# Changing a nanobody against a YdhG-like domain protein

The starting design was a 112-residue nanobody that sat with all three CDR loops against its target, a YdhG-like domain-containing protein from Devosiaceae.

The target sequence: MVADLLQIVRSFPQPVADLAQNLALTLLSVRPDLDAKARLGWGSVNYRHPTAGFVCAIFPMEDHVSLVFEHGRLLSSPLLEGDGKQVRFIRFEPGTPIPEDEIAILLAEAIALKA

The starting nanobody: EVQLVESGGGLVQAGGSLRLSCVASGITLRNSILAWYRQPPGNERDWVATINVGNGEYADSVKGRFTVSRDNAKNTLYLQMNSLEPEDTATYYCWDFFNEIWGQGTLVTVSS

Every structure and every change in binding described here was computed, and none was measured. Residues are numbered sequentially along each chain, without an antibody numbering scheme.

In the binder's CDR3, Phe97 and Phe98 covered a hydrophobic patch around target Phe59 and Val68, while Glu100 hydrogen-bonded to the target backbone from Lys85 to Val87. CDR2 lay along the target loop bearing Gly41 and Trp42. From CDR1, Ile33 also reached that tryptophan, while Arg30 and Asn31 met target Glu62. Each step changed the best binder so far, the incumbent, and was compared with it.

1. Thr50Val/Asn52Leu/Phe98Leu/Glu100Tyr altered two loops. Thr50 and Asn52 had rested against target Trp42, Phe98 on the hydrophobic patch, and Glu100 along target Gly84 to Val87. One would expect this variant to bind far more weakly than the incumbent. It could not be placed reliably on the target, and no single change could be blamed.

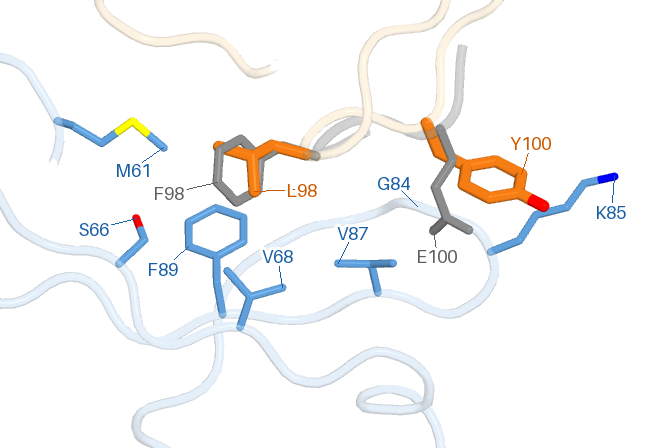
Phe98Leu/Glu100Tyr near target Val68, Val87 and Phe89, with old side chains in gray, new ones in orange and target residues in blue. The close-ups each come from a single predicted structure, whose polar contacts are dashed; only those that persist from model to model count as bonds in the text.

2. In Ile51Thr/Asn55His/Glu57Asp/Phe98Val, the first two residues had only grazed the target, Glu57 had paired with target Arg39, and Phe98 had covered the patch. The combination was predicted to be about neutral for affinity, and the incumbent stayed. His55 hydrogen-bonded to target Gln7 and Asp57 kept the salt bridge, but Val98 reached only target Phe89. Gains and losses may have cancelled.

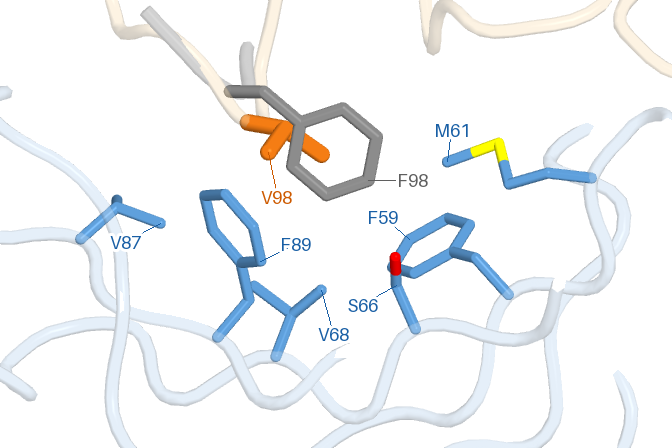
Phe98Val near target Phe59, Met61, Val68 and Phe89.

3. Arg30Thr/Gly54His/Phe98Leu/Glu100Pro replaced a contact with target Glu62, a glycine near target Leu40, and two well-engaged CDR3 residues. In this binder, the changes sharply reduced predicted binding. No dependable pose emerged. Proline lacks a backbone NH and may have disturbed the hydrogen bonds at position 100, though it was not tested alone.

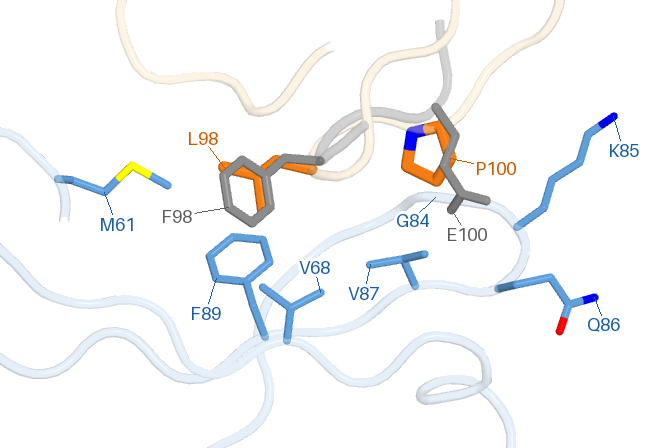
Glu100Pro/Phe98Leu near target Lys85, Gln86, Val87 and Phe89.

4. Glu57Asp shortened a CDR2 side chain that had formed a salt bridge with target Arg39 and a hydrogen bond with target Trp42. Carrying it, the binder was essentially unchanged in predicted binding, and the incumbent stayed. Aspartate lost the hydrogen bond but kept the salt bridge and lay against target Gly41 and Trp42, suggesting that the bond mattered little.

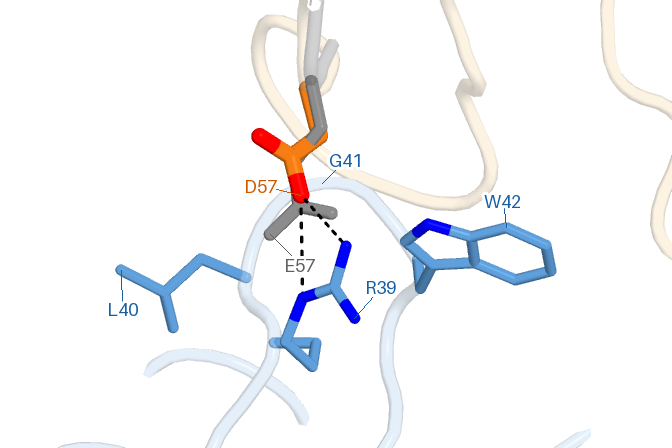
Glu57Asp beside target Arg39, Gly41 and Trp42.

5. Arg30Lys exchanged one positive side chain for another where CDR1 leaned on target Glu62. One would expect the variant to bind more weakly than the incumbent. Lysine still met that glutamate, and binder Glu57 lost its hydrogen bond to target Trp42. Since step 4 had tolerated the same loss, the contacts did not explain the result.

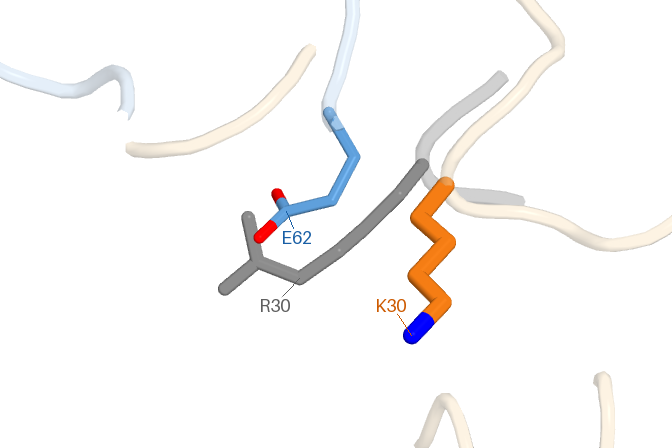
Arg30Lys beside target Glu62.

6. In Asn31Asp/Asn55Ser/Phe98Val, Asn31 had hydrogen-bonded to the backbone of target Glu62, Asn55 had skirted target Leu40, and Phe98 had sat on the patch. The set was computed to be affinity-reducing. Asp31 lost the bond, Ser55 made no lasting contact, and Val98 again reached only target Phe89. An added negative charge near target Glu62 and Asp63 may have compounded the thinner packing.

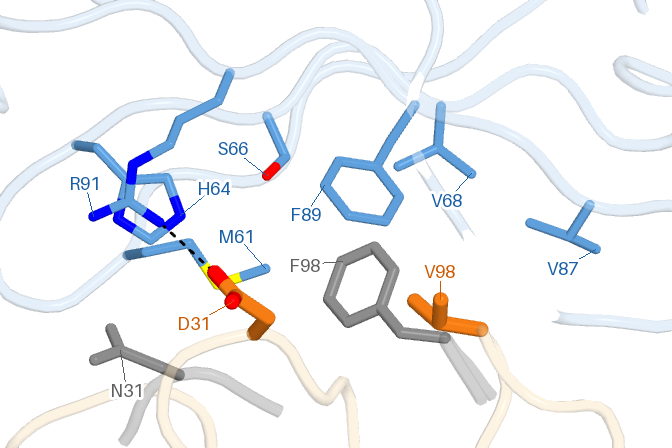
Phe98Val/Asn31Asp near target Met61, His64, Val68 and Phe89.

7. Gly56Pro/Phe98Pro/Glu100Arg changed a glycine that had brushed target Gly41, along with CDR3's contacts on the patch and on target Lys85 to Val87. These changes greatly reduced modelled binding and left the pose uncertain. Two prolines could have distorted the loops, and the charge reversal was another possible cause.

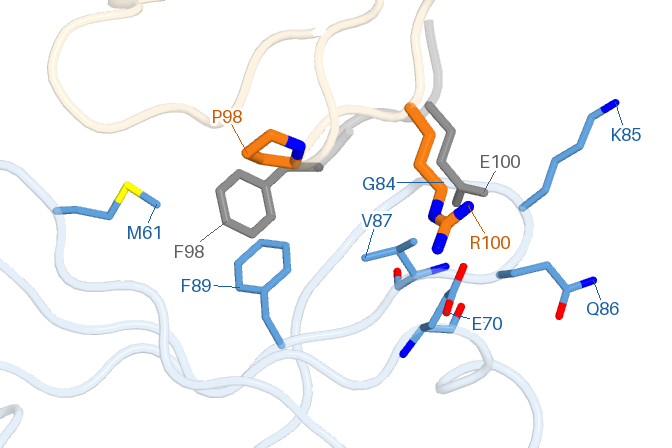
Glu100Arg/Phe98Pro, overlaid on the earlier design's pose, near target Lys85, Val87 and Phe89.

8. Thr50Leu/Asn55Asp/Gly56Tyr/Phe97Ile replaced two residues touching target Trp42, Thr50 and Phe97, and two at the fringe near target Gly41. Carrying these, the binder was severely impaired in predicted binding, with no trustworthy placement. Extra bulk in CDR2 or the loss of the aromatic ring at 97 might have been responsible.

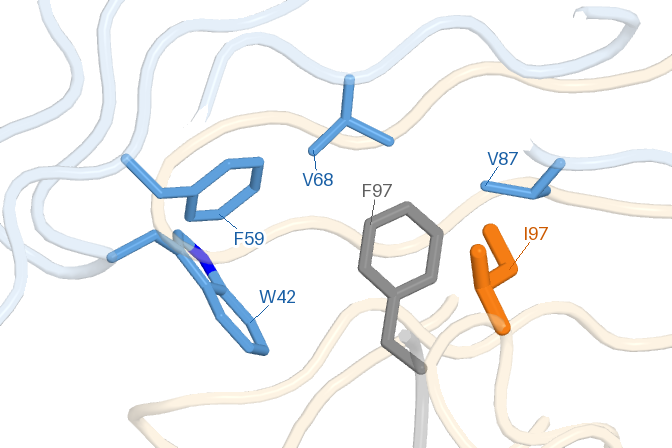
Phe97Ile among target Trp42, Phe59, Val68 and Val87.

9. In Thr50Val/Asn52Leu/Gly54Ser/Glu100His, the three CDR2 residues had lined the target's Trp42 loop, and Glu100 had held the backbone around target Gln86. One would expect this variant to bind much more weakly. Its contacts could not be assigned. As in step 1, two sites of hydrogen bonding to the target backbone had changed together, which may have been costly.

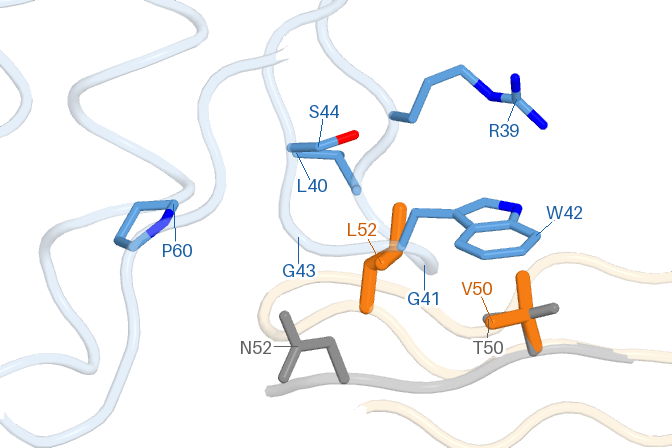
Asn52Leu/Thr50Val, overlaid on the earlier design's pose, near target Gly41, Trp42 and Gly43.

10. Gly56Glu added a side chain where CDR2 had only brushed target Gly41. It was predicted to be an affinity-reducing change. Glutamate gained no real contact, while binder Asn52 lost its backbone hydrogen bond with target Gly41 and its packing against target Trp42. Binder Asn31 also lost its bond to target Glu62. Glycine probably allowed a loop shape that seated these residues well.

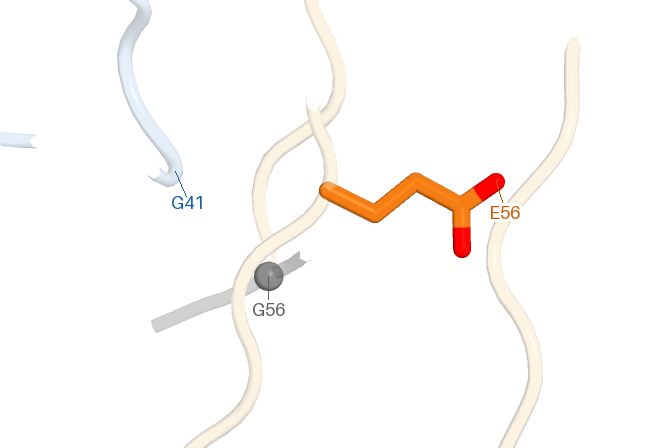
Gly56Glu beside target Gly41.

11. In Ser32Ala/Asn52Ile/Asn55Asp, Ser32 and Asn55 had scarcely met the target, whereas Asn52 had hydrogen-bonded to the backbone of target Gly41 and Trp42. The changes cut predicted binding steeply, and no clear pose remained. A branched side chain at 52 may have crowded the close approach of the two backbones, although its effect was not isolated.

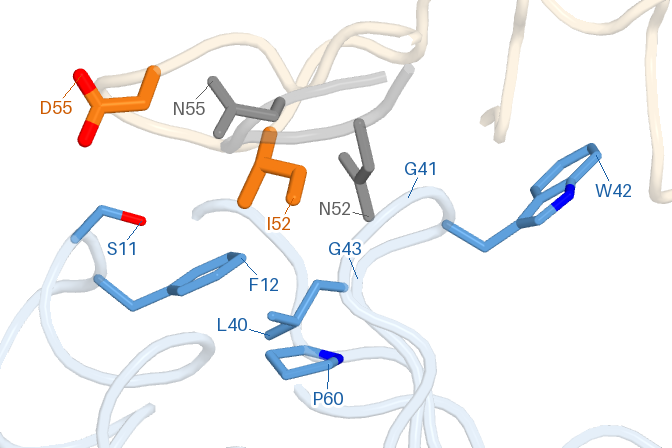
Asn52Ile/Asn55Asp near target Leu40, Gly41, Trp42 and Gly43.

12. Asn55Arg/Phe97Leu/Phe98Pro/Asn99Asp replaced both rings on the patch and two asparagines that had grazed target Leu40 and Gly84. Carrying this set, the binder was heavily impaired in computed binding and could not be positioned with confidence. Removing both rings while constraining the backbone plausibly undid CDR3's packing.

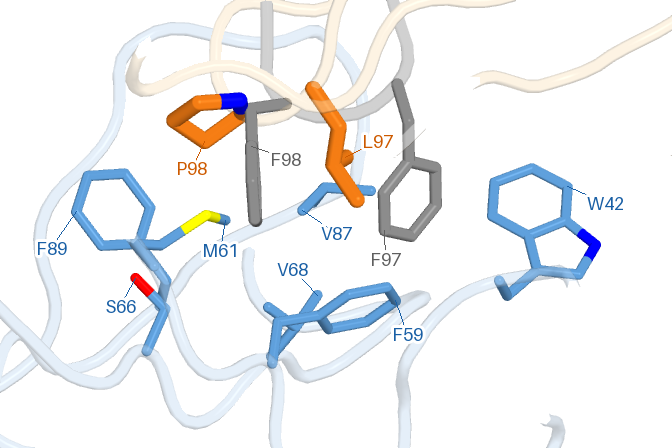
Phe98Pro/Phe97Leu among target Trp42, Phe59, Val68 and Phe89.

13. Phe97Tyr added a hydroxyl to the CDR3 ring that had touched target Trp42, Phe59, Val68 and Val87. One would expect this variant to bind more tightly, and it became the incumbent. Tyrosine kept the first three contacts and hydrogen-bonded to target Glu70, although binder Glu57 lost its bond to target Trp42. The gain likely came from reaching a polar partner at the patch's edge while preserving aromatic packing.

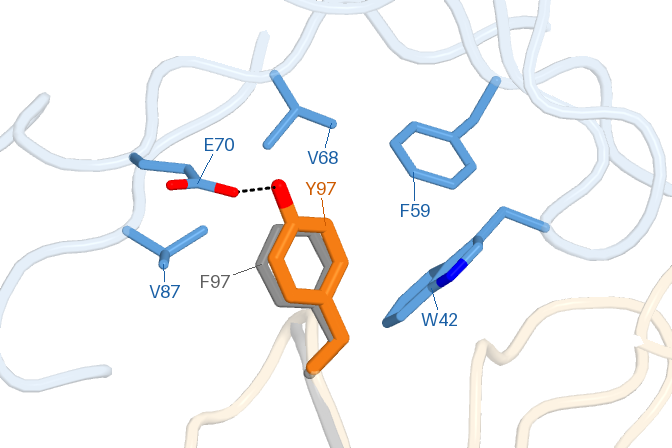
Phe97Tyr among target Trp42, Phe59, Val68 and Glu70.

14. Arg30Asp/Asn52Asp/Glu57Ile/Tyr97Lys altered the charge at positions that had contacted target Glu62, Trp42, Arg39 and Glu70, respectively. The combination was predicted to be strongly affinity-reducing, and its pose was unresolved. Possible causes included an acid facing target Glu62 and a charged lysine on a mostly hydrophobic surface.

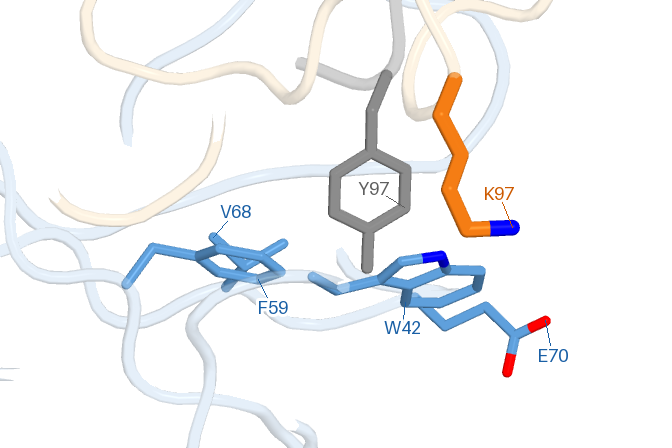
Tyr97Lys among target Trp42, Phe59, Val68 and Glu70.

15. In Arg30Asn/Thr50Val/Val53Pro/Phe98Leu, the old residues had rested, in order, on target Glu62, Trp42, Phe12 with Gly43, and the patch. Together the changes boosted predicted binding, and all four passed into the new incumbent. Asn30 still met target Glu62, Pro53 target Phe12, and Leu98 target Val68 and Phe89. Val50 touched target Gly41 as well as Trp42, binder Ala35 joined it on the tryptophan, and binder Asn52 gained a backbone hydrogen bond with target Gly43. A closer fit around that loop may explain the gain, though no one change could be credited. Thr50Val and Phe98Leu had both appeared in poor variants, so a losing combination did not rule out its members.

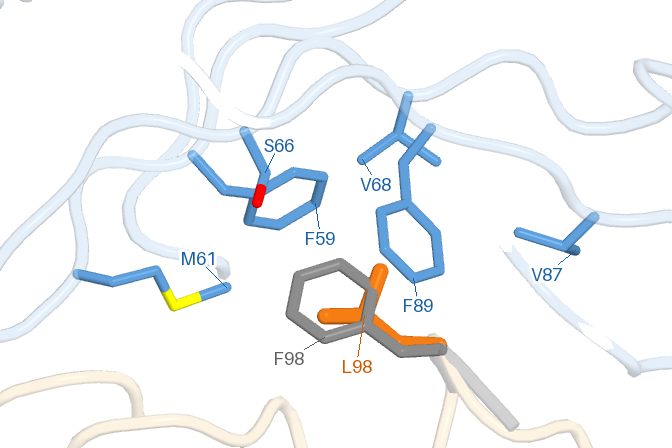
Phe98Leu near target Phe59, Met61, Val68 and Phe89.

16. Asn30Arg/Asn52Ala/Glu57Asp restored arginine beside target Glu62, trimmed the asparagine bonded to target Gly41 through Gly43, and shortened the partner of target Arg39. Carrying these, the binder was improved in predicted binding and became the incumbent. Arg30 lay against target Glu62, Ala52 kept only the backbone bond with target Gly41, and Asp57 gave up the salt bridge. These sparser contacts did not explain the gain, but they suggested that position 52 could do without a polar side chain if the replacement was small.

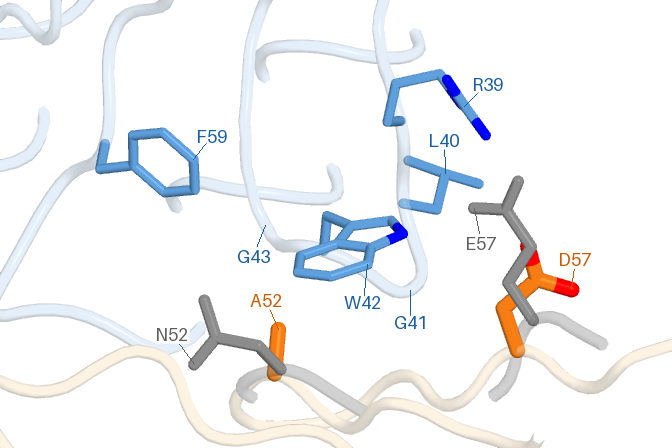
Asn52Ala/Glu57Asp near target Arg39, Gly41, Trp42 and Gly43.

17. Leu98Gln put an amide where leucine had touched target Val68 and Phe89. One would expect the variant to bind more weakly than the incumbent. Glutamine hydrogen-bonded to target Ser66 and stayed on Phe89 but left Val68, while binder Ala35 and Trp47 came away from target Trp42. New polar contacts, here and in CDR1, apparently did not repay the lost hydrophobic packing.

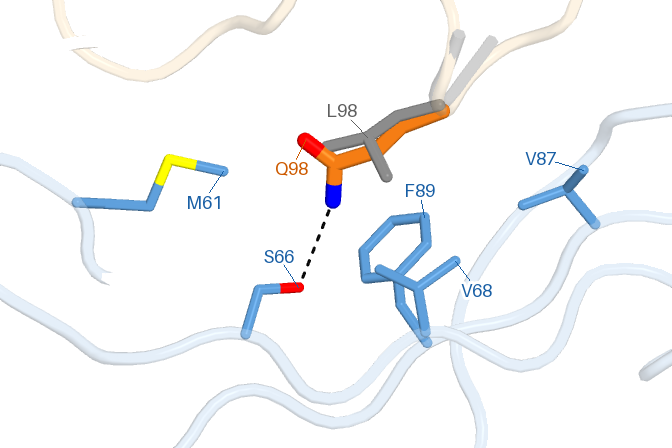
Leu98Gln near target Ser66, Val68 and Phe89.

18. In Arg30Lys/Asn31Val/Asn55Tyr/Glu100Leu, the CDR1 pair had engaged target Glu62, Asn55 had by now hydrogen-bonded to target Gln7, and Glu100 had held target Lys85 to Val87. The changes reduced modelled binding drastically, leaving no reliable pose. Replacing three hydrogen-bonding residues with more hydrophobic ones may have loosened several anchors at once.

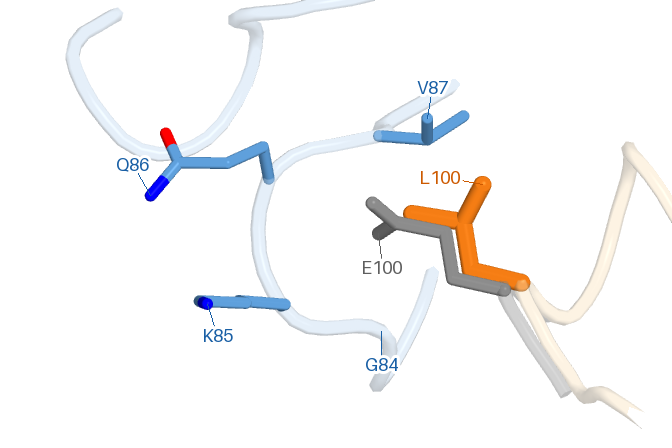
Glu100Leu, overlaid on the earlier design's pose, beside target Gly84, Lys85, Gln86 and Val87.

19. Ile33Trp enlarged the CDR1 residue nestled among target Trp42, Phe59 and Met61. Carrying it, the binder was greatly impaired in predicted binding. The new ring kept those neighbours and even hydrogen-bonded to the backbone of target Trp42, but binder Ala35 and Trp47 lost their contacts with that residue. Its bulk probably disturbed the surrounding fit.

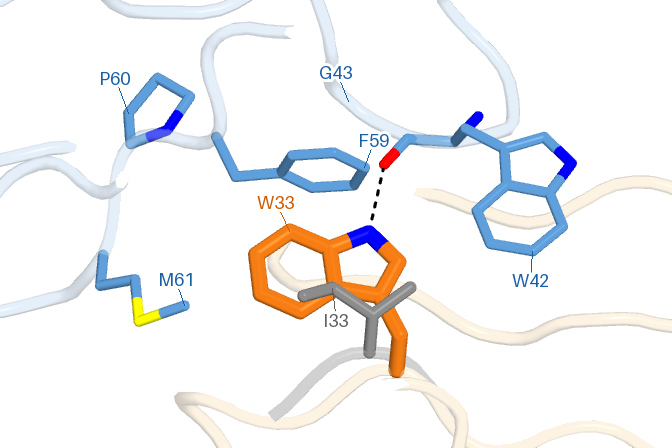
Ile33Trp among target Trp42, Phe59 and Met61.

The best design was the incumbent from step 16, which differed from the start by Thr50Val/Asn52Ala/Val53Pro/Glu57Asp/Phe97Tyr/Phe98Leu. It was predicted to bind far better than the starting nanobody, with a confidently modelled interface.

Its sequence: EVQLVESGGGLVQAGGSLRLSCVASGITLRNSILAWYRQPPGNERDWVAVIAPGNGDYADSVKGRFTVSRDNAKNTLYLQMNSLEPEDTATYYCWDYLNEIWGQGTLVTVSS

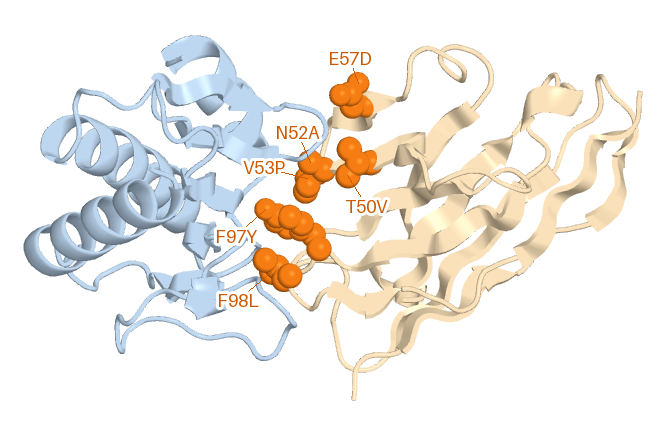
The final complex, with the target in pale blue, the binder in pale orange and the side chains that differ from the start as orange spheres.

Against this target, the predictions favored a snug hydrophobic surround for target Trp42, supplied by binder Ile33, Ala35, Trp47, Val50 and Trp95. On the neighbouring patch they favored tyrosine at binder position 97, the only improvement traced to a single change, with its ring on target Phe59 and Val68 and a hydrogen bond to target Glu70. Position 98 suited a sizeable hydrophobic residue, leucine or phenylalanine, against target Val68 and Phe89.

Around that core, the favored design hydrogen-bonded to the target backbone through binder Asn31, a small Ala52 and Glu100. Every variant that replaced Glu100 fared far worse, though each carried other changes too. The salt bridge to target Arg39 appeared dispensable.

The predictions argued directly against tryptophan at binder position 33, glutamine at 98, glutamate in place of Gly56 and lysine in place of Arg30. On the weaker evidence of combined changes, they also disfavored leucine or isoleucine at 52, non-aromatic residues at 97, and proline at 98 or 100.